Substitutions in a nanobody against a Magnetobacterium primosome component

The target was a primosome component from Magnetobacterium, possibly a single domain of it: MDDLERLAWEMPPVYHRVFYWLRQNMTREEKLVPVNRGVGVWLTSCMLLTSYDTIARGVSYYERGIEHVPSKKTIGSVLSWLQRNGVINYVSNSSGTTITVHVSDTVET

The starting nanobody, numbered sequentially like the target, was: EVQLVESGGGLVQAGGSLRLSCAASGFTVSSYTMYWYRQAPGKEREWVAAITIYGRTRYADSVKGRFTISRDNSKNTVYLQMNSLKPEDTAVYYCNVNIETEDGRSEAYWGQGTQVTVSS

The two are predicted to dock like this:
């Protein structure tokens, strides 16, 4: 049984949208990501370097012509919840927010 | 000061078992989700297992059914029971916790690692 599949039904909708966005935007291989003048961060697979603002805009949606963008506070709550549930690890510092996604592609058995 | 100290690694033949320990200080293990990672020579570090603050466990597909993460709150220690070991499990195993600071950031803490070598 896939723990992620069951956990997805426990998530509020915005949490689910953030998790999906993280999976779409995480690395598939090791790479160096520049963060500032001559400074880079090495990412391994299933990681991303981002910011709360970038996540919020990435999961925004339109309803009746109005854009709905989650607050940075909401994004922080989502990341904390995902971390507490063992779905991600994240680190926030002056270089940004580095997230490791704990992917399991387990099929139903 | 947050510290994590892994132990219990060693040399074992394929099919064998080992139990790793992660002794924690500077925080209470039951208050945070705890992780095991591993890094094999020439490979990137990969996630192995997690135990949540609620006691739910999660595992990478490559170890599911063979490894069991647990904790003993009275000893402030997390364990990884590794059964049916394979040569591909050969790696340095790391204990990890990420702790949220009061300013809303999250910081990673790692142990020094313990070597597990599985001979064929």
């Amino acid at each position: 049984m896939d723990d992620l599949e069951r956990l997805a039904w426990e998530m509020p909708p915005v949490y689910h949208r953030v998790f999906y966005w993280l999976r779409q935007n995480m690395t598939r291989e090791e790479k160096l990501v520049p963060v500032n003048r001559g400074v880079g961060v090495w990412l391994t697979s299933c990681m991303l370097l981002t910011s709360y603002d970038t996540i919020a805009r990435g999961v925004s949606y339109y309803e009746r012509g109005i854009e709905h963008v989650p607050s940075k506070k909401t994004i922080g709550s989502v990341l904390s919840w995902l971390q507490r549930n063992g779905v991600i690890n994240y680190v926030s510092n002056s270089s940004g927010t580095t997230i490791t996604v704990h992917v399991s592609d387990t099929v139903e058995t | 000061e947050v510290q994590l100290v892994e132990s219990g690694g060693g040399l074992v033949q394929a099919g064998g078992s080992l139990r790793l320990s992660c002794a924690a200080s500077g925080f209470t293990v039951s208050s945070y989700t705890m992780y095991w990672y591993r890094q094999a020579p020439g490979k990137e570090r990969e996630w192995v297992a997690a135990i949540t603050i609620y006691g739910r466990t999660r595992y990478a597909d490559s170890v599911k059914g063979r490894f069991t993460i647990s904790r003993d709150n009275s000893k402030n220690t997390v364990y990884l029971q590794m059964n049916s070991l394979k040569p591909e499990d050969t790696a340095v195993y790391y204990c990890n916790v990420n702790i949220e600071t009061e300013d809303g950031r999250s910081e990673a803490y790692w142990g020094q690692g313990t070597q597990v070598t599985v001979s064929s």

All structures, and all gains, losses and neutral effects reported here, were computational estimates rather than measurements.

Introducing Tyr35→Lys in CDR1 was predicted to raise binding. The tyrosine had hydrogen-bonded to target Asn89 and the backbone of Gln83 and Ile88, while resting against Gly86, Asn89 and His102. Lysine kept only the Asn89 bond and the His102 contact. Elsewhere, binder Trp47 and Tyr59 engaged target Ser104 and binder Arg58 reached Val87, although binder Thr33 lost a hydrogen bond and Arg56 a salt bridge. The slimmer, flexible side chain may have let the nanobody settle better. This became the baseline.

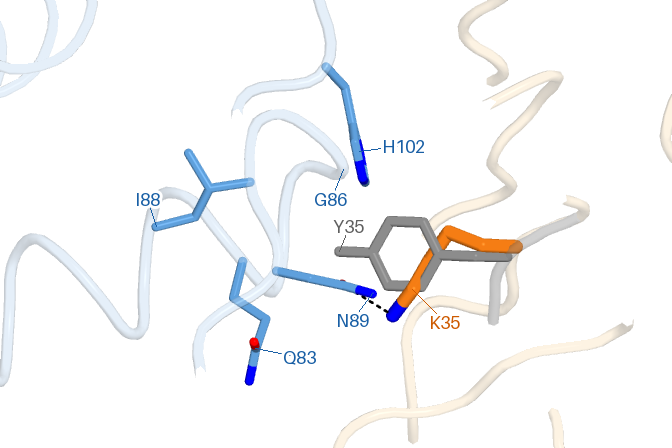
Tyr35→Lys, with the old side chain gray, the new one orange, and target Gln83, Gly86, Ile88, Asn89 and His102 blue. In every panel, a dashed line is a polar contact in that particular model; some don't hold up in repeat predictions, and the text doesn't count them.

Variant Thr52→Val/Arg105→Lys behaved as a severely compromised binder in the predictions. In the baseline, Thr52 in CDR2 lay against target Asn85, and Arg105 in CDR3 against Ser92. Both substitutions looked conservative, one replacing a hydroxyl with a methyl and the other keeping the positive charge. Yet no reliable complex emerged, and their effects could not be separated.

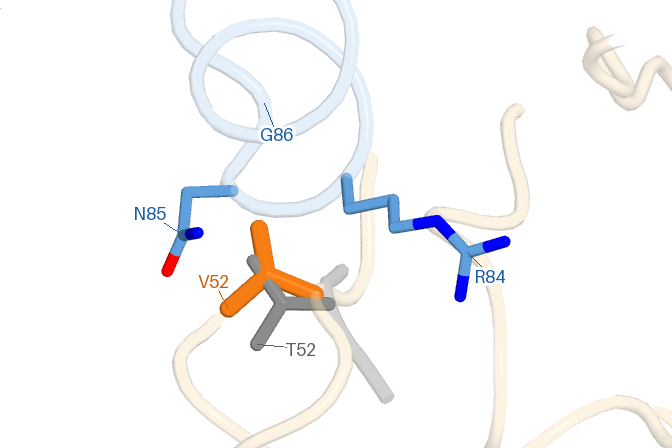
Thr52→Val beside target Arg84, Asn85 and Gly86.

Ser106→Arg in CDR3 seemed to leave predicted affinity far lower. The serine had hydrogen-bonded to target Gln83 and the backbone of Tyr90, touched Tyr90, and paired its own backbone with that of Ser92. The variant could not be placed with confidence. A residue held so close to a target strand probably had little room for arginine's long, charged side chain.

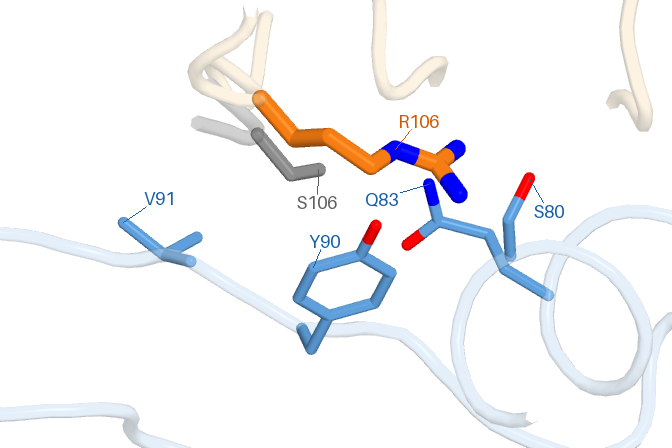
Ser106→Arg overlaid on the earlier pose, near target Ser80, Gln83, Tyr90 and Val91.

Ser106→His, when placed in the baseline, appeared highly unfavorable to modelled binding, and gave no dependable docking. Histidine can donate and accept hydrogen bonds, but its ring presumably could not fit where serine's small hydroxyl had sat between target Gln83 and Tyr90.

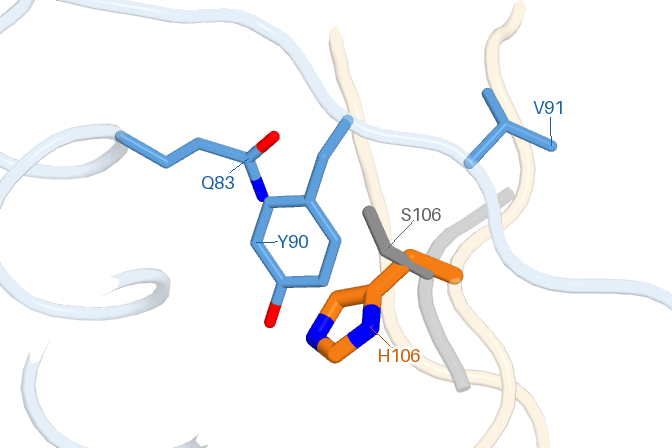
Ser106→His overlaid on the earlier pose, near target Gln83, Tyr90 and Val91.

What Arg58→Tyr/Ser106→Tyr did to computed binding was reduce it sharply, leaving the binding mode unresolved. Arg58 in CDR2 had hydrogen-bonded to the backbone of target Gly86 and His102 and leaned on Gly86 and Val87. Tyrosine could hardly copy the spread of donors on an arginine, but the second ring, at position 106, might have been enough to cause the loss.

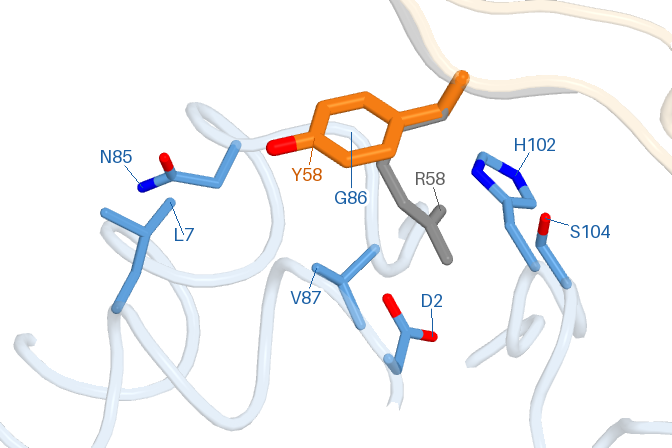
Arg58→Tyr overlaid on the earlier pose, among target Asp2, Leu7, Asn85, Gly86, Val87, His102 and Ser104.

With Tyr32→Asn/Ser106→Thr, the baseline was predicted to be outperformed. Position 32 in CDR1 made no consistent target contact before or after. Thr106 kept serine's interactions with target Tyr90 and Ser92, gave up the Gln83 bond and added one to the Ser92 backbone. Binder Thr33 also regained its bond to the Gln83 backbone. A small hydroxyl side chain evidently still fitted at 106, though neither substitution could be credited alone. Both were carried forward.

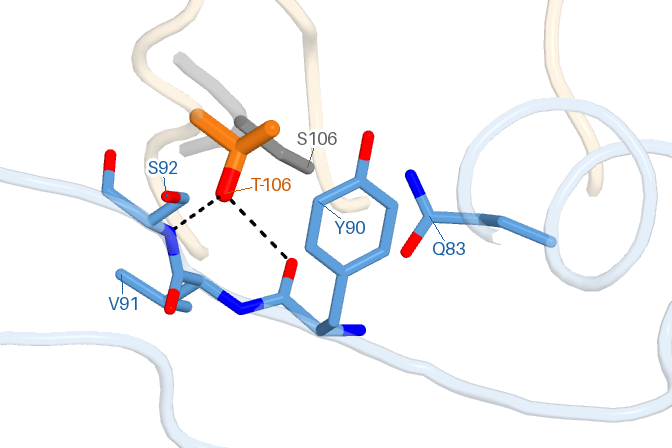
Ser106→Thr beside target Gln83, Tyr90, Val91 and Ser92.

Introducing Thr33→Leu/Tyr54→Gln was expected to lower binding greatly, and no convincing complex was found. Thr33 in CDR1 had hydrogen-bonded to the backbone of target Gln83 and Arg84, whereas Tyr54 in CDR2 only grazed Asn85. Leucine added bulk and removed the hydroxyl, making it the likelier cause, although it was not tested separately.

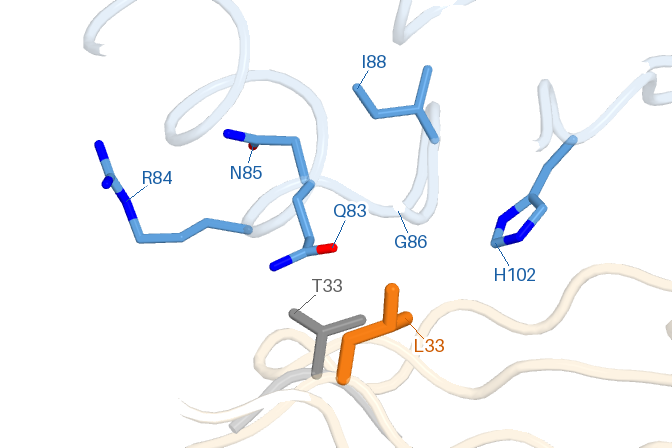
Thr33→Leu near target Gln83, Arg84, Asn85, Gly86, Ile88 and His102.

Variant Thr33→Gln/Ala50→Ile/Arg105→Tyr/Thr106→Phe was modelled as a far poorer binder, with no trustworthy placement. Binder Ala50 had only brushed target Gly86, and Arg105 the stretch from Ser92 to Ser94. Thr33 and Thr106, however, both bonded to target backbone, and both were given larger side chains. Crowding was a plausible explanation, but no single substitution could be blamed.

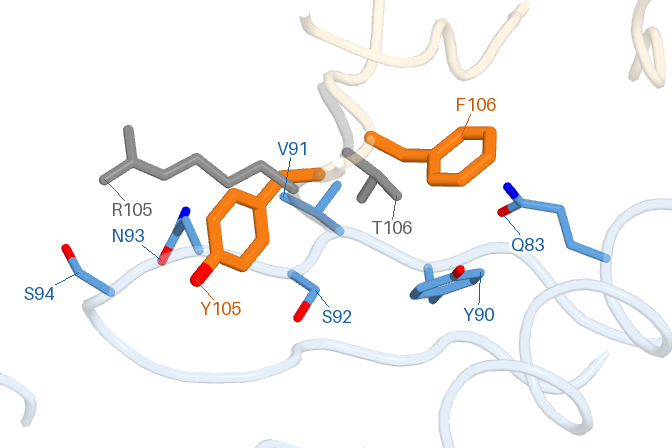
Thr106→Phe and Arg105→Tyr overlaid on the earlier pose, near target Gln83 and Tyr90 through Ser94.

Tyr59→Arg in CDR2 seemed to leave computed affinity lower. The tyrosine's backbone had hydrogen-bonded to target Ser104, which the arginine merely skimmed. Binder Lys64 lost its Ser104 bond too, and binder Arg56 came near the like-charged target Arg6, while binder Ile53 gained contact with Arg84. Since arginine has the same backbone groups, the tyrosine side chain had probably helped position this segment.

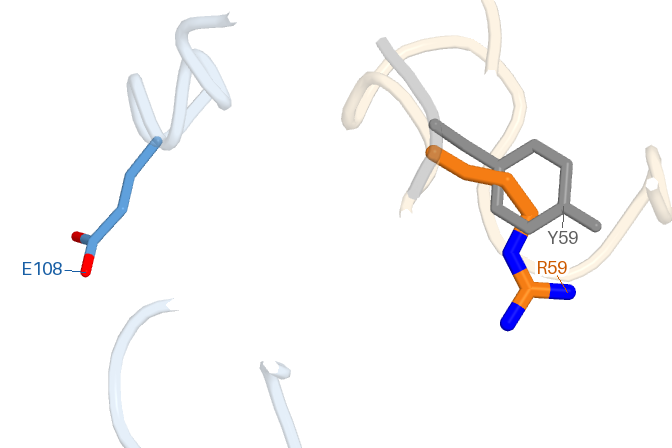
Tyr59→Arg shown with target Glu108.

Ile53→Phe/Tyr54→Lys/Glu100→Met/Thr106→Val appeared strongly unfavorable to predicted binding, and the complex became uncertain. Ile53 and Tyr54 in CDR2 had made only glancing contact with target Arg84 and Asn85. In CDR3, methionine removed the carboxylate that had bonded to target Ser80 and Tyr90, and valine kept threonine's shape without its hydroxyl. Those polar losses may have mattered most, but neither was isolated.

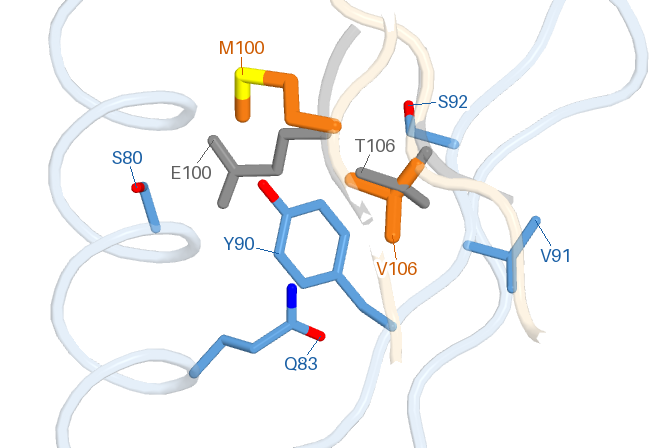
Glu100→Met and Thr106→Val overlaid on the earlier pose, near target Ser80, Gln83, Tyr90, Val91 and Ser92.

The effect of Ile53→Val/Tyr59→Arg/Asn98→Phe/Thr106→Ile on modelled binding was to reduce it drastically, with no credible bound structure. Asn98 in CDR3 had hydrogen-bonded to target Asn89 and the backbone of Tyr90. Hydrophobic residues at 98 and 106 would likely have left polar groups on that strand without partners. The variant also included Tyr59→Arg, already unfavorable alone.

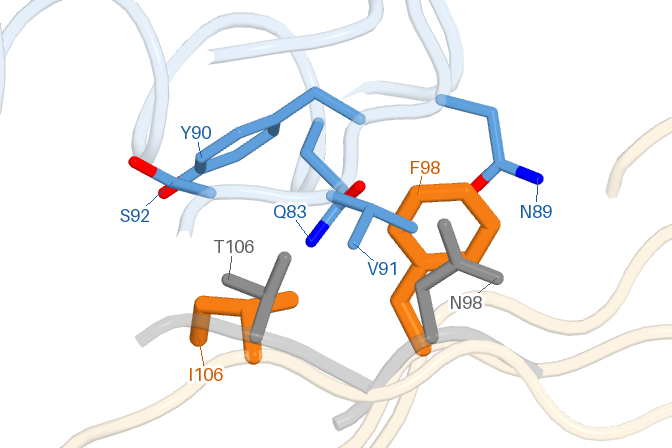
Thr106→Ile and Asn98→Phe overlaid on the earlier pose, near target Gln83 and Asn89 through Ser92.

Against Thr106→His, the baseline was predicted to remain much the better binder. Threonine's bonds to the backbone of target Tyr90 and Ser92 gave way to an undefined binding mode. This matched the earlier histidine result and again suggested that a polar side chain here also had to be small.

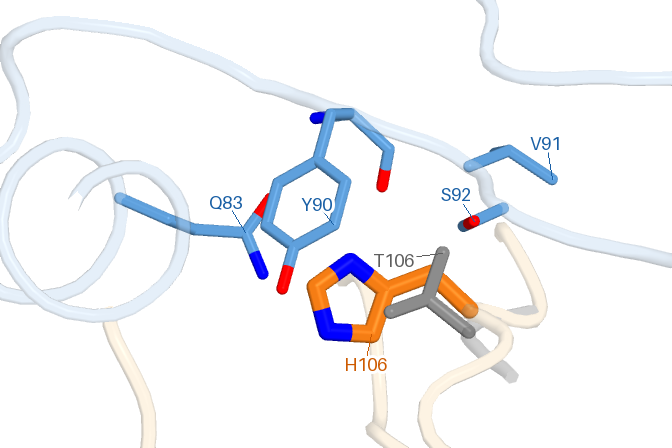
Thr106→His overlaid on the earlier pose, near target Gln83, Tyr90, Val91 and Ser92.

Introducing Thr52→Asn was computed to lower binding steeply, and the nanobody found no reliable position. Threonine had simply rested against target Asn85, which did not explain so large an effect. Taken with the earlier valine variant, this hinted that both its branched shape and its hydroxyl mattered, perhaps for the conformation of CDR2.

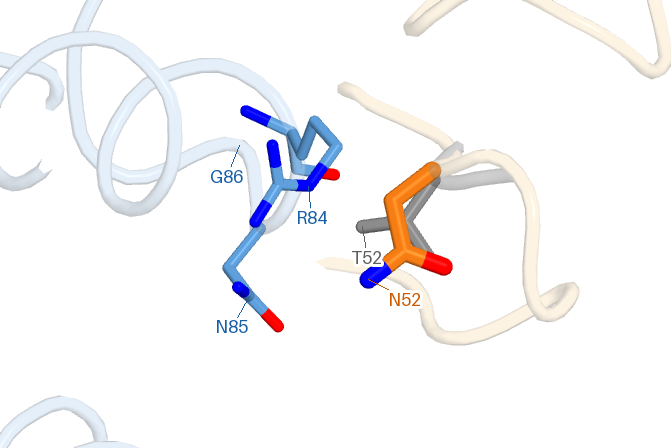
Thr52→Asn overlaid on the earlier pose, near target Arg84, Asn85 and Gly86.

Variant Ile53→Pro/Thr57→Asn/Glu102→Pro/Thr106→Ser behaved as an improved binder in the modelling. Pro53 touched target Arg84 as lightly as isoleucine had, and binder positions 57 and 102 had no lasting target contact in either form. The restored Ser106 recovered its bond to target Gln83 and kept the backbone pairing with Ser92, while losing threonine's extra bond there. Binder Tyr54 settled against Arg84 and Asn85, and Asn98 gained a bond to Gln83, although Thr33 lost its bond to the Gln83 backbone and Glu100 its bond to Tyr90. The prolines may have stiffened CDR2 and CDR3 usefully, but the credit could not be divided. All four substitutions entered the baseline.

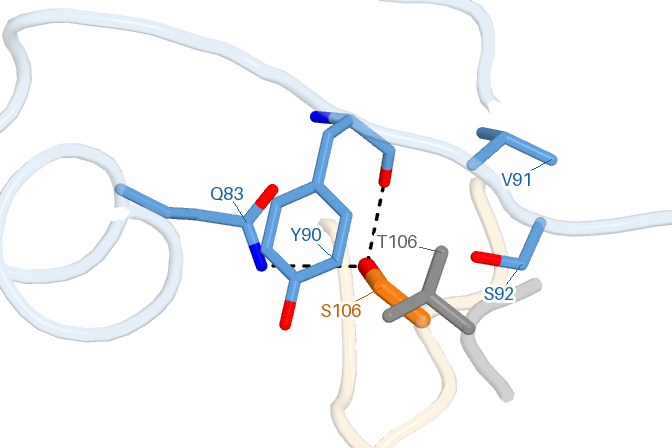
Thr106→Ser beside target Gln83, Tyr90, Val91 and Ser92.

Lys35→His/Arg56→Ser seemed to leave expected affinity lower. His35 kept the Asn89 bond and His102 contact on the target, and lay more closely against Asn89. Position 56 in CDR2 traded faint contacts with target Asp3 and Leu7 for one with Thr109. Binder Glu100 regained its Tyr90 bond, but Arg58 lost its salt bridge to target Asp2 and its Val87 contact, and Asp61 lost a bond to the Asp105 backbone. The cost may have arisen at those other sites, through either substitution.

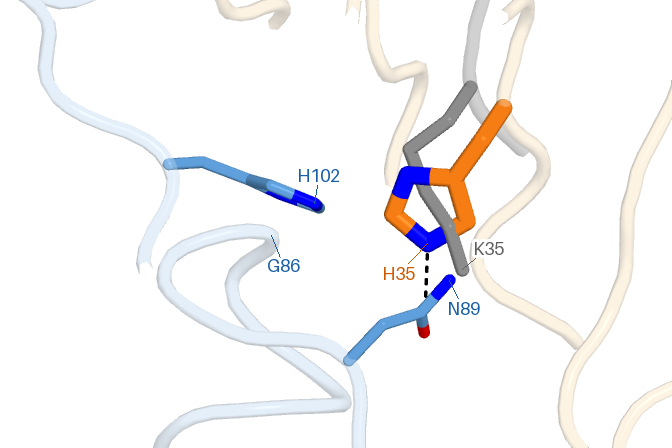
Lys35→His beside target Gly86, Asn89 and His102.

Glu100→Ser, when placed in the baseline, appeared very unfavorable to predicted binding. The glutamate had hydrogen-bonded to target Ser80 and, in this baseline, formed a salt bridge with Arg84. Serine bonded to Ser80 and Tyr90 but could not supply the charge, and the nanobody shifted. Binder Thr33 gained contacts with Arg84 and Gly86, while Lys35 left target His102 and Tyr37 lost its bonds to Asn89 and His102. The acidic side chain had apparently helped hold the whole orientation.

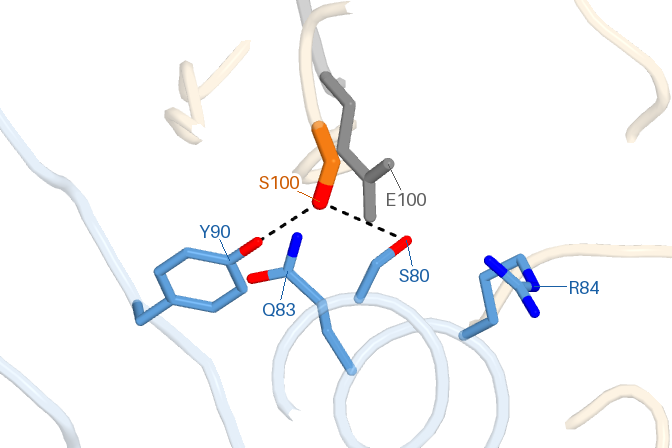
Glu100→Ser near target Ser80, Gln83, Arg84 and Tyr90.

What Glu100→Arg did to computed binding was cut it severely, leaving no well-defined complex. It replaced the partner of target Arg84 with a bulky residue of the same charge as Arg84, probably turning attraction into repulsion. The serine and methionine variants were likewise consistent with a need for a carboxylate here.

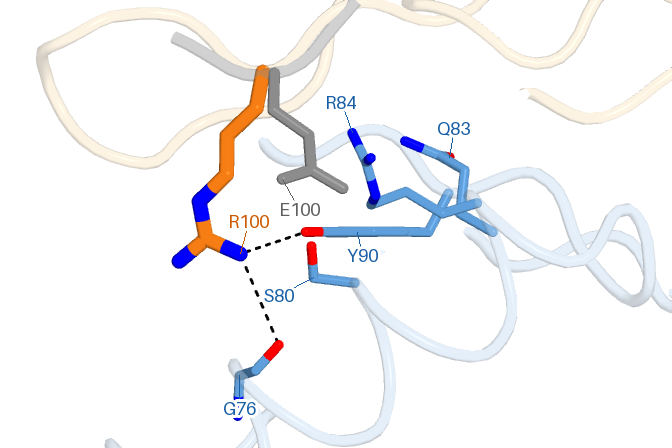
Glu100→Arg overlaid on the earlier pose, near target Gly76, Ser80, Gln83, Arg84 and Tyr90.

The best design overall carried Tyr32→Asn/Tyr35→Lys/Ile53→Pro/Thr57→Asn/Glu102→Pro, with position 106 back at serine. It had a confidently modelled interface and was predicted to bind far better than the start. Its sequence was: EVQLVESGGGLVQAGGSLRLSCAASGFTVSSNTMKWYRQAPGKEREWVAAITPYGRNRYADSVKGRFTISRDNSKNTVYLQMNSLKPEDTAVYYCNVNIETPDGRSEAYWGQGTQVTVSS

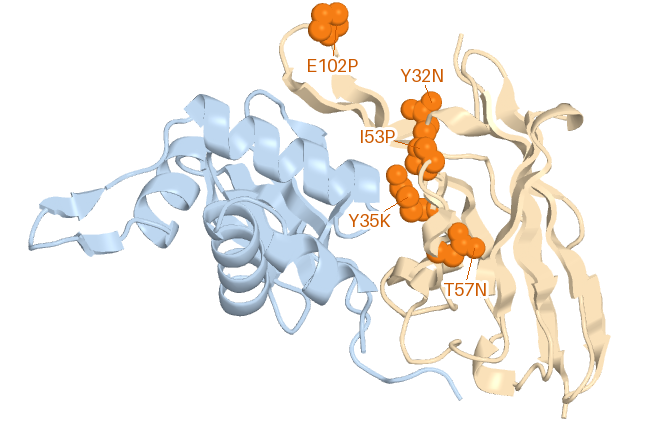
The final complex, with the target pale blue, the binder pale orange and side chains that differ from the start as orange spheres.

The predictions favored a binder that met this target with well-placed polar groups. Along the target strand from Asn89 to Ser92, that meant serine or threonine at binder 106, with Asn96 and Asn98 supplying hydrogen bonds. Against the target helix, it meant Glu100 facing Ser80 and Arg84, and threonines at 33 and 52 beside Arg84 and Asn85. Lysine was preferred to tyrosine at 35, next to Tyr37 at target Asn89 and His102. Binder Arg58 bonded to the backbone of Gly86 and His102, and Tyr59, Asp61 and Lys64 held the target loop from Ser104 to Glu108. Framework Glu44 and Trp47 also made contact but were never varied.

The substitutions the predictions most clearly disfavored were large side chains at 106, loss or reversal of the charge at 100, asparagine at 52 and, less severely, arginine at 59. Larger residues at 33 and hydrophobic ones at 98 or 106 also looked risky, though they were seen only in combinations.